The target is a DUF2147 domain-containing protein from Caulobacteraceae.

Target sequence: MKTAALTLAALLMLGYAAQAQTDPVAGTWKLKGKVQTFGFTLTCRFTRSGDTLGGTCFDGGTNKAHPLKSGRVTGDKVVWTYGSDFMGQKFDVTYSGVVKGGAISGEVDAAGRKGSFSGAR

Starting minibinder sequence: DEEEIEEFVEQFEPFLKKLVKKKGLKEEIVEELKEVVKEGIKKYIKKGKNNLQELLAELEELVEEVIKNQ

Co-folded model of the target and the binder:
């Protein structure tokens, strides 16, 4: 019985169909990253209008919403910024990545702290 | 890793300095807050956790408690 294979294919089909209309970037992306020894996860719901990327990212653990302040798509490169805060002090978090075949990887910059991330839709 | 934790704690210092100044507290409170942050990080790691977003939320609570007791 190939139950595991059917389950995997169904999950791939659902995820791919939800994100893979005609746009390689729009859709729901599950991201993970690292700053030093600490990891983070993020779910980003991207919308695209021309070269502009919009939408909202949600923190994995707390599900806190971060609407995009700006975003841009250039070829296979994507850059987006949302606001965050720590101890009442606002700062920007910027992601710069490359999209390839339903996957993304790149760097994150949070108030001068650099990290890396990867993900898929 | 103790050295990596110390580096991480130092990244909080600008935030702590600004907070202390905004609350009108003495500058030496910053060192107390750095120690609170350091111990909070150590406790979080001891729990076998490594989620940055959850850690930051816990650290904010710890810092707020110290500030409130000033």
């Amino acid at each position: 019985m190939k139950t595991a294979a059917l389950t995997l294919a169904a999950l791939l089909m659902l995820g791919y169909a939800a994100q893979a209309q005609t746009d390689p970037v729009a859709g729901t992306w599950k991201l993970k990253g690292k700053v030093q020894t600490f990891g983070f996860t993020l779910t980003c719901r991207f919308t695209r209008s021309g070269d502009t990327l919009g939408g909202t990212c949600f923190d994995g653990g707390t599900n806190k919403a971060h609407p995009l302040k700006s975003g841009r798509v250039t070829g296979d490169k994507v850059v987006w910024t949302y606001g965050s805060d720590f101890m009442g002090q606002k700062f920007d978090v910027t992601y710069s990545g490359v999209v390839k075949g339903g996957a993304i990887s790149g760097e994150v910059d949070a108030a001068g702290r650099k990290g890396s991330f990867s993900g898929a839709r | 890793d103790e050295e990596e934790i110390e580096e991480f704690v130092e990244q909080f210092e600008p935030f702590l300095k600004k907070l202390v100044k905004k609350k009108g507290l003495k500058e030496e409170i910053v060192e107390e807050l750095k120690e609170v942050v350091k111990e909070g990080i150590k406790k979080y790691i001891k729990k076998g956790k490594n989620n940055l977003q959850e850690l930051l939320a816990e650290l904010e609570e710890l810092v707020e408690e110290v500030i409130k007791n000033q």

All structures and changes in binding described here are computed predictions, not measurements.

## Design 1: position 8

What does isoleucine in place of the binder's Phe8 do? It is predicted to be neutral, so the starting sequence remains the template, the design on which substitutions are made. In helix 1, Phe8 lies against target Gln36 and Phe38, while isoleucine reaches only Phe38. The aromatic ring appears dispensable.

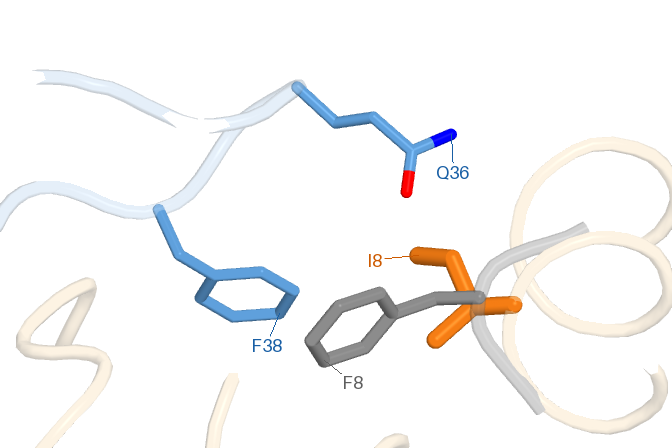
Isoleucine (orange) in place of Phe8 (gray), with target Gln36 and Phe38 in blue. These views use one predicted model apiece and draw its polar contacts as dashes; the discussion ignores those that don't recur across predictions.

## Design 2: position 53

How does arginine in place of Gln53 fare? This design is expected to be a stronger binder and becomes the template. From helix 3, both residues rest on target Phe40 and hydrogen-bond to the backbone of target Thr41. Arginine turns a hydrogen bond with target Asp59 into a salt bridge, and this charge pairing probably explains the gain, despite a lost hydrogen bond between binder Gln11 and target Arg113.

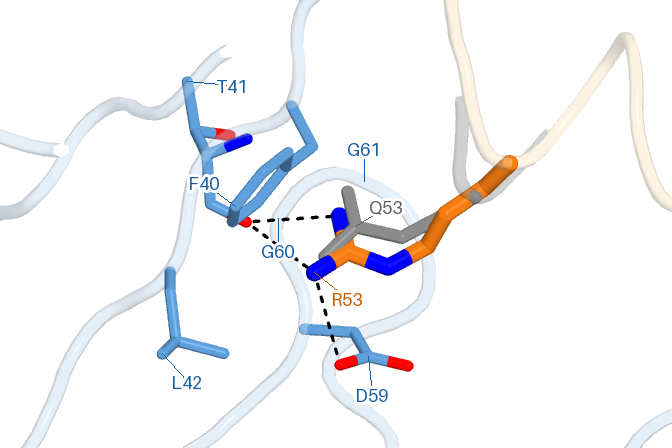
Arginine in place of Gln53, near target Phe40, Thr41 and Asp59.

## Design 3: positions 8, 11, 18 and 56

What follows from threonine in place of Phe8, alanine in place of Gln11, asparagine in place of Lys18 and methionine in place of Leu56? The result is a better predicted binder, and all four are carried forward.

In helix 1, Asn18 adds a hydrogen bond to target Gln89, which lysine only leaned against. Ala11 still meets target Arg113, while Thr8 just grazes target Gln36 and Phe38. In helix 3, Met56 takes over leucine's contact with target Phe86. The new bond may help, but no substitution can be credited alone.

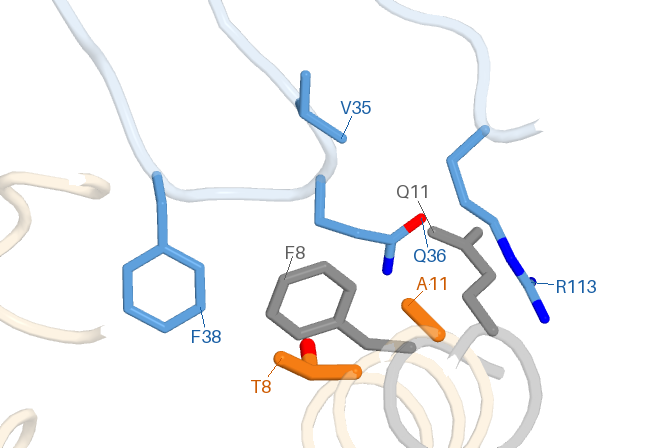
Threonine in place of Phe8 and alanine in place of Gln11, with target Gln36, Phe38 and Arg113.

## Design 4: position 15

What is the effect of leucine in place of Phe15? It is predicted to be deleterious, and Phe15 stays. This helix 1 ring touches target Phe86, Gln89, Phe91 and Ala111, whereas leucine reaches only Gln89 and Phe91. Hydrogen bonds to target Gln89 from the binder's backbone and Asn18 also disappear. This aromatic patch seems to favor a broad ring.

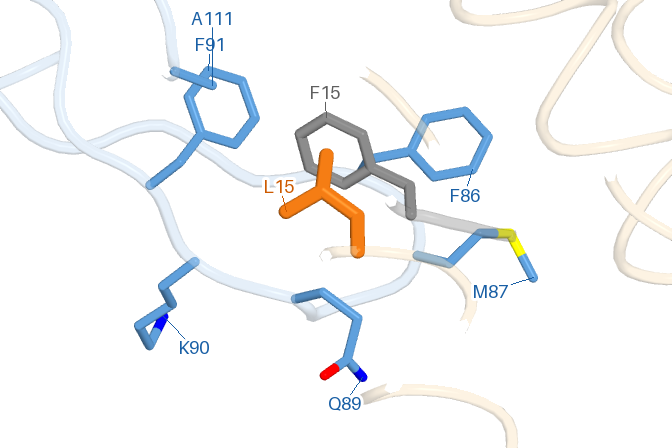
Leucine in place of Phe15, among target Phe86, Gln89, Phe91 and Ala111.

## Design 5: position 49

Does glycine in place of Lys49 matter? By the score the design is equivalent, and the template is unchanged. This loop lysine has no lasting contact with the target, and glycine only brushes target Phe38, so the interface has little to gain or lose.

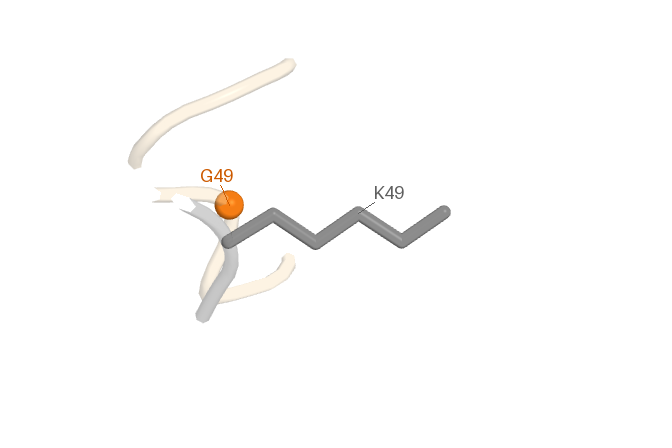
Glycine in place of Lys49, with no target residue near enough to show.

## Design 6: positions 12 and 54

What comes of tyrosine in place of Phe12 and aspartate in place of Glu54? The pair is predicted to be beneficial and enters the template. In helix 1, Tyr12 keeps a ring against target Phe86 and adds contact with target Arg113, including a hydrogen bond. Position 54, in helix 3, makes no steady target contact with either residue. Tyrosine's hydroxyl is thus the likelier cause, though it is not tested alone.

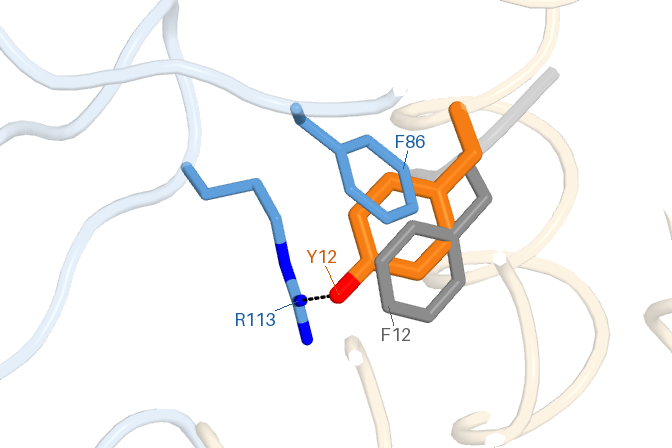
Tyrosine in place of Phe12, beside target Phe86 and Arg113.

## Design 7: position 16

How does phenylalanine in place of Leu16 compare? It gives a poorer predicted binder and is dropped. Both side chains reach from helix 1 to target Met87, so the contacts do not explain the difference.

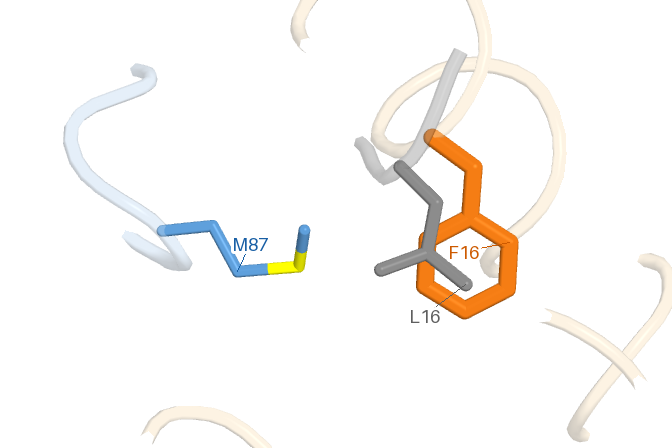
Phenylalanine in place of Leu16, next to target Met87.

## Design 8: positions 19 and 50

What happens with isoleucine in place of Leu19 and glutamine in place of Asn50? The design is expected to be a much weaker binder, and neither is kept. Position 19 in helix 1 trades a faint touch on target Gln89 for contact with target Met87. Loop residue 50 retains its backbone hydrogen bond to target Gly39. Binder Tyr12 no longer rests against target Arg113, but these modest shifts leave so large a loss unexplained.

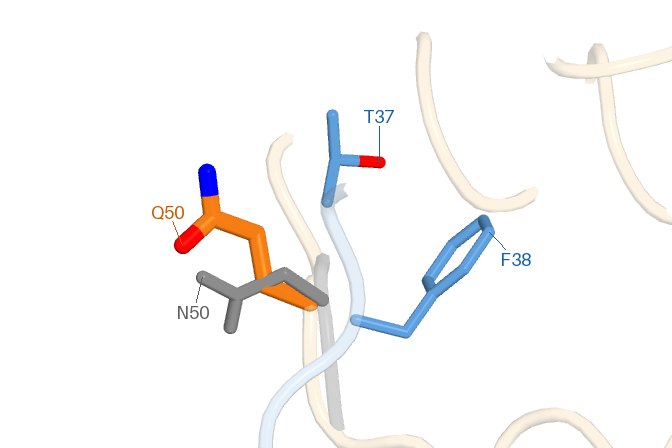
Glutamine in place of Asn50, near target Thr37 and Phe38.

## Design 9: positions 4, 51, 53 and 60

What about aspartate in place of Glu4, glutamine in place of Asn51, tyrosine in place of Arg53 and glutamine in place of Glu60? This combination is far inferior by the score, and the template stands.

Tyr53 cannot form the salt bridge to target Asp59 and loses the bond to the backbone of target Thr41. In helix 3, Gln60 removes a like charge near target Asp85 but leaves target Phe86. Binder Asn50 also loses its bond to target Gly39. These losses apparently outweigh new hydrogen bonds from Asp4 in helix 1 to target Thr37 and from loop residue Gln51 to target Thr41.

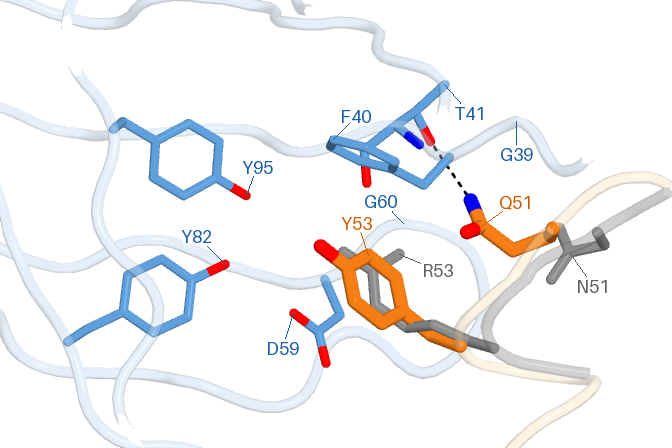
Tyrosine in place of Arg53 and glutamine in place of Asn51, with target Phe40, Thr41, Asp59 and Gly60.

## Design 10: positions 8, 11, 15 and 53

Where do phenylalanine in place of Thr8, leucine in place of Ala11, tyrosine in place of Phe15 and glutamine in place of Arg53 lead? They give a much poorer predicted binder and are discarded.

In the current template, Thr8 hydrogen-bonds to target Gln36 and Arg113; phenylalanine exchanges those bonds for contact with target Phe38. Gln53 gives up the salt bridge to target Asp59 and the bond to target Thr41. Leu11 and Tyr15 preserve their predecessors' contacts, so suspicion falls on the lost polar interactions.

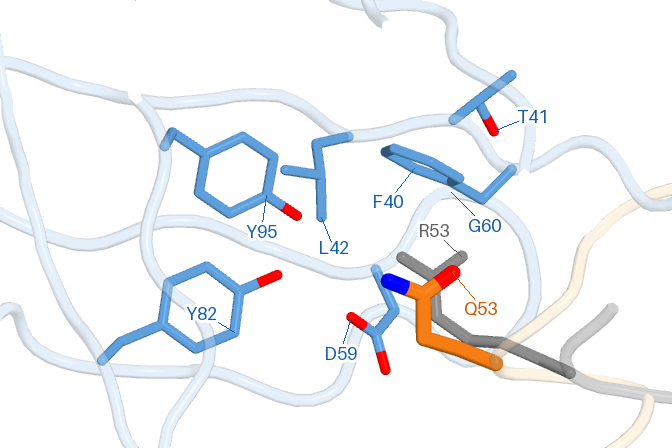
Glutamine in place of Arg53, with target Phe40, Thr41 and Asp59.

## Design 11: positions 4 and 53

How do phenylalanine in place of Glu4 and glutamine in place of Arg53 perform? They are predicted to be strongly deleterious and are not kept. Phe4 adds contact with target Phe38, but Gln53 loses target Asp59, and binder Tyr12 parts from target Arg113. Another loss without the salt bridge supports the value of Arg53, although Phe4 may share the blame.

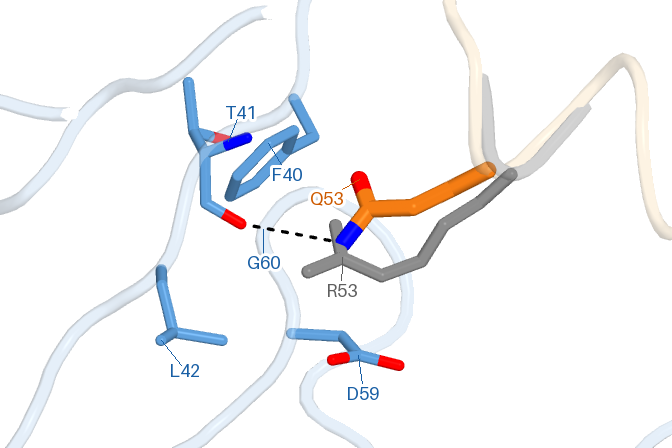
Glutamine in place of Arg53, near target Phe40, Thr41, Leu42 and Asp59.

## Design 12: position 4

What does asparagine in place of Glu4 change? The design is expected to bind about as well, and Glu4 stays. Both residues touch target Gln36, so the charge seems unnecessary. Binder Tyr12 stops packing against target Arg113 here too, suggesting that this packing alone counts for little.

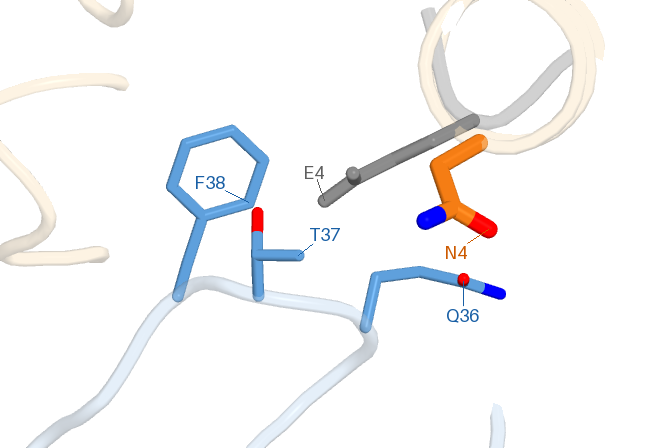
Asparagine in place of Glu4, beside target Gln36, Thr37 and Phe38.

## Design 13: positions 4 and 59

What results from serine in place of Glu4 and tryptophan in place of Leu59? A much weaker binder is expected, so the template holds. Ser4 leaves target Gln36 and only skims target Thr37. In helix 3, Leu59 hardly reaches target Met87, whereas tryptophan settles against target Phe86. Meanwhile binder Glu7 loses its hydrogen bond to target Gln36, and binder Ile45 leaves target Phe38. The bulky indole may shift how the binder sits, though its effect is not isolated.

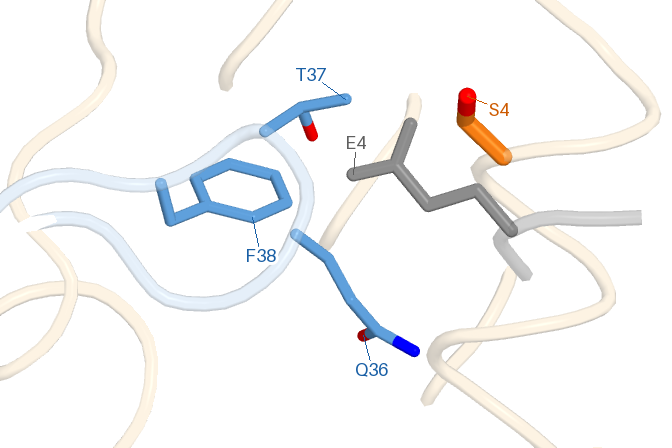
Serine in place of Glu4, with target Gln36, Thr37 and Phe38.

## Design 14: positions 11 and 55

How does the design respond to tyrosine in place of Ala11 and methionine in place of Leu55? It is inferior by the score, and both are dropped. Tyr11 gains a hydrogen bond to the backbone of target Ala110 and touches target Arg113, but binder Tyr12 loses both its bond and its packing with that arginine. Met55 in helix 3 keeps leucine's contact with target Phe38. The neighboring tyrosines may compete for the arginine.

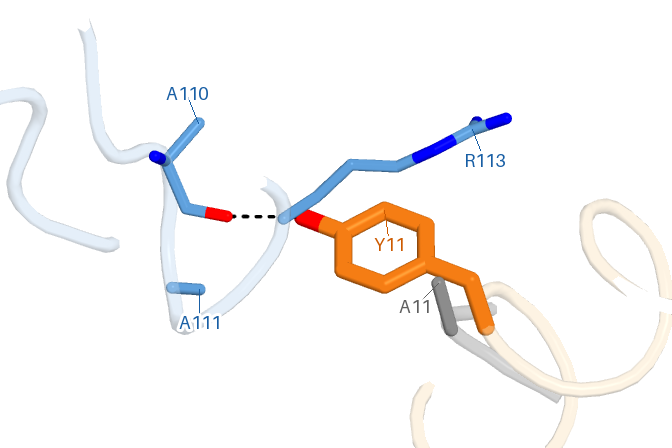
Tyrosine in place of Ala11, near target Ala110, Ala111 and Arg113.

## Design 15: position 44

What does leucine in place of Tyr44 bring? The substitution is predicted to be strongly deleterious, and Tyr44 is retained. Tyrosine reaches from helix 2 to target Phe38, while the shorter leucine finds no steady partner on the target. Binder Leu52 also loses target Val35, and binder Arg53 loses target Phe40, suggesting that the ring helps seat this whole region.

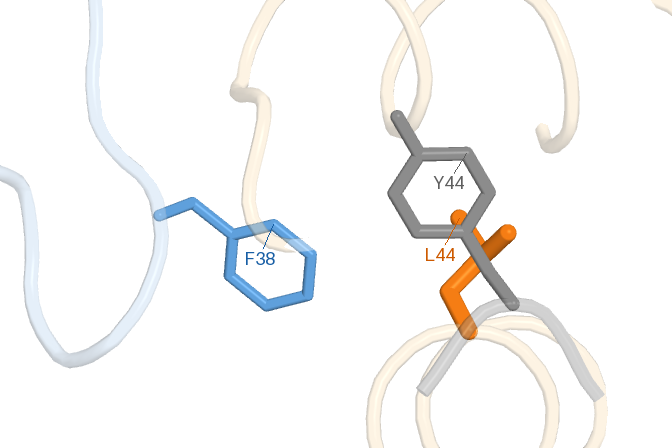
Leucine in place of Tyr44, with target Phe38.

## Design 16: position 56

And valine in place of Met56? The design is a much poorer predicted binder, so methionine remains. Valine still meets target Phe86, but packing is lost between binder Leu16 and target Met87, and between binder Tyr12 and target Arg113. Valine is shorter than methionine or the original leucine, and its branching near the backbone suits helices less well; either feature could disturb the fit.

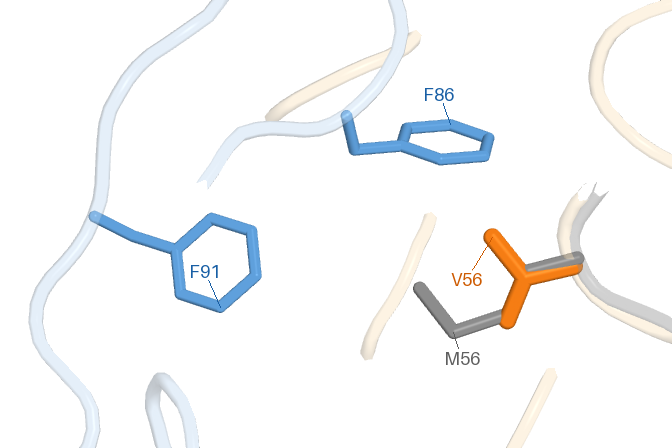
Valine in place of Met56, beside target Phe86 and Phe91.

## Design 17: positions 50 and 55

What is the outcome with serine in place of Asn50 and threonine in place of Leu55? By the score this design is far inferior, and neither is adopted. Ser50 loses the backbone hydrogen bond to target Gly39. Thr55 still touches target Phe38, but offers the ring a smaller, more polar surface. Binder Arg53 also loses target Phe40 and Thr41, so either substitution may loosen the hold on this strand.

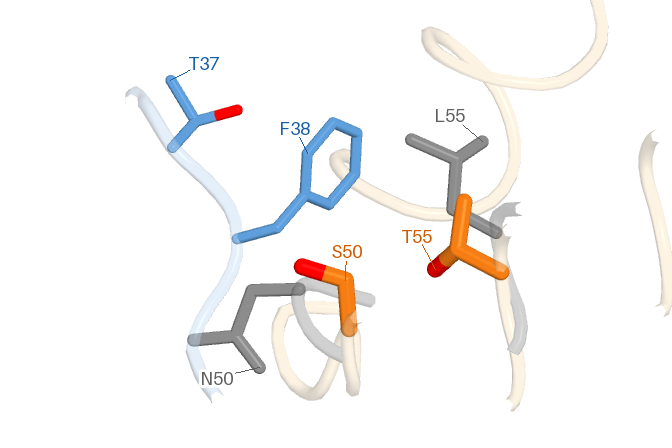
Serine in place of Asn50 and threonine in place of Leu55, near target Thr37 and Phe38.

## What the predictions favor

Design 6 is the best overall. It is expected to be a much stronger binder than the start, and its interface is modelled with confidence. It carries the new residues Thr8, Ala11, Tyr12, Asn18, Arg53, Asp54 and Met56.

Final sequence: DEEEIEETVEAYEPFLKNLVKKKGLKEEIVEELKEVVKEGIKKYIKKGKNNLRDLMAELEELVEEVIKNQ

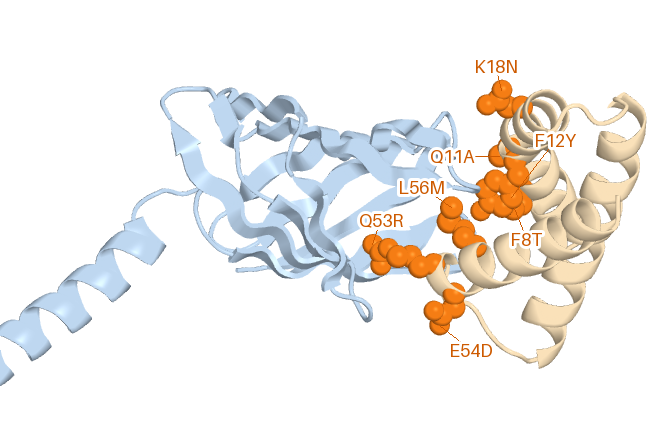
The final complex, with the target pale blue, the binder pale orange and side chains that differ from the start as orange spheres.

The predictions favor covering two hydrophobic patches. Around target Phe86, Met87 and Phe91, the binder does best with aromatic rings at 12 and 15, leucine at 16 and a long nonpolar side chain at 56. Around target Phe38 and Phe40, they favor tyrosine at binder position 44, accompanied by nonpolar Ile45, Leu52 and Leu55, with the backbones of Asn50 and Leu52 bonded to target Gly39.

Among polar contacts, the clearest preference is for arginine at 53, opposite target Asp59. Hydrogen bonds from Thr8, Tyr12 and Asn18 to the target's Gln36, Arg113 and Gln89 also look useful, though these residues arrive only alongside other substitutions.

Asparagine at 4 and glycine at 49 are tolerated. The predictions argue against shrinking residues 15, 44 or 56, putting phenylalanine at 16 or removing the charge at 53. With less certainty, since the evidence comes from combinations, they also disfavor bulky rings at 11 or 59 and replacing Asn50 or Leu55.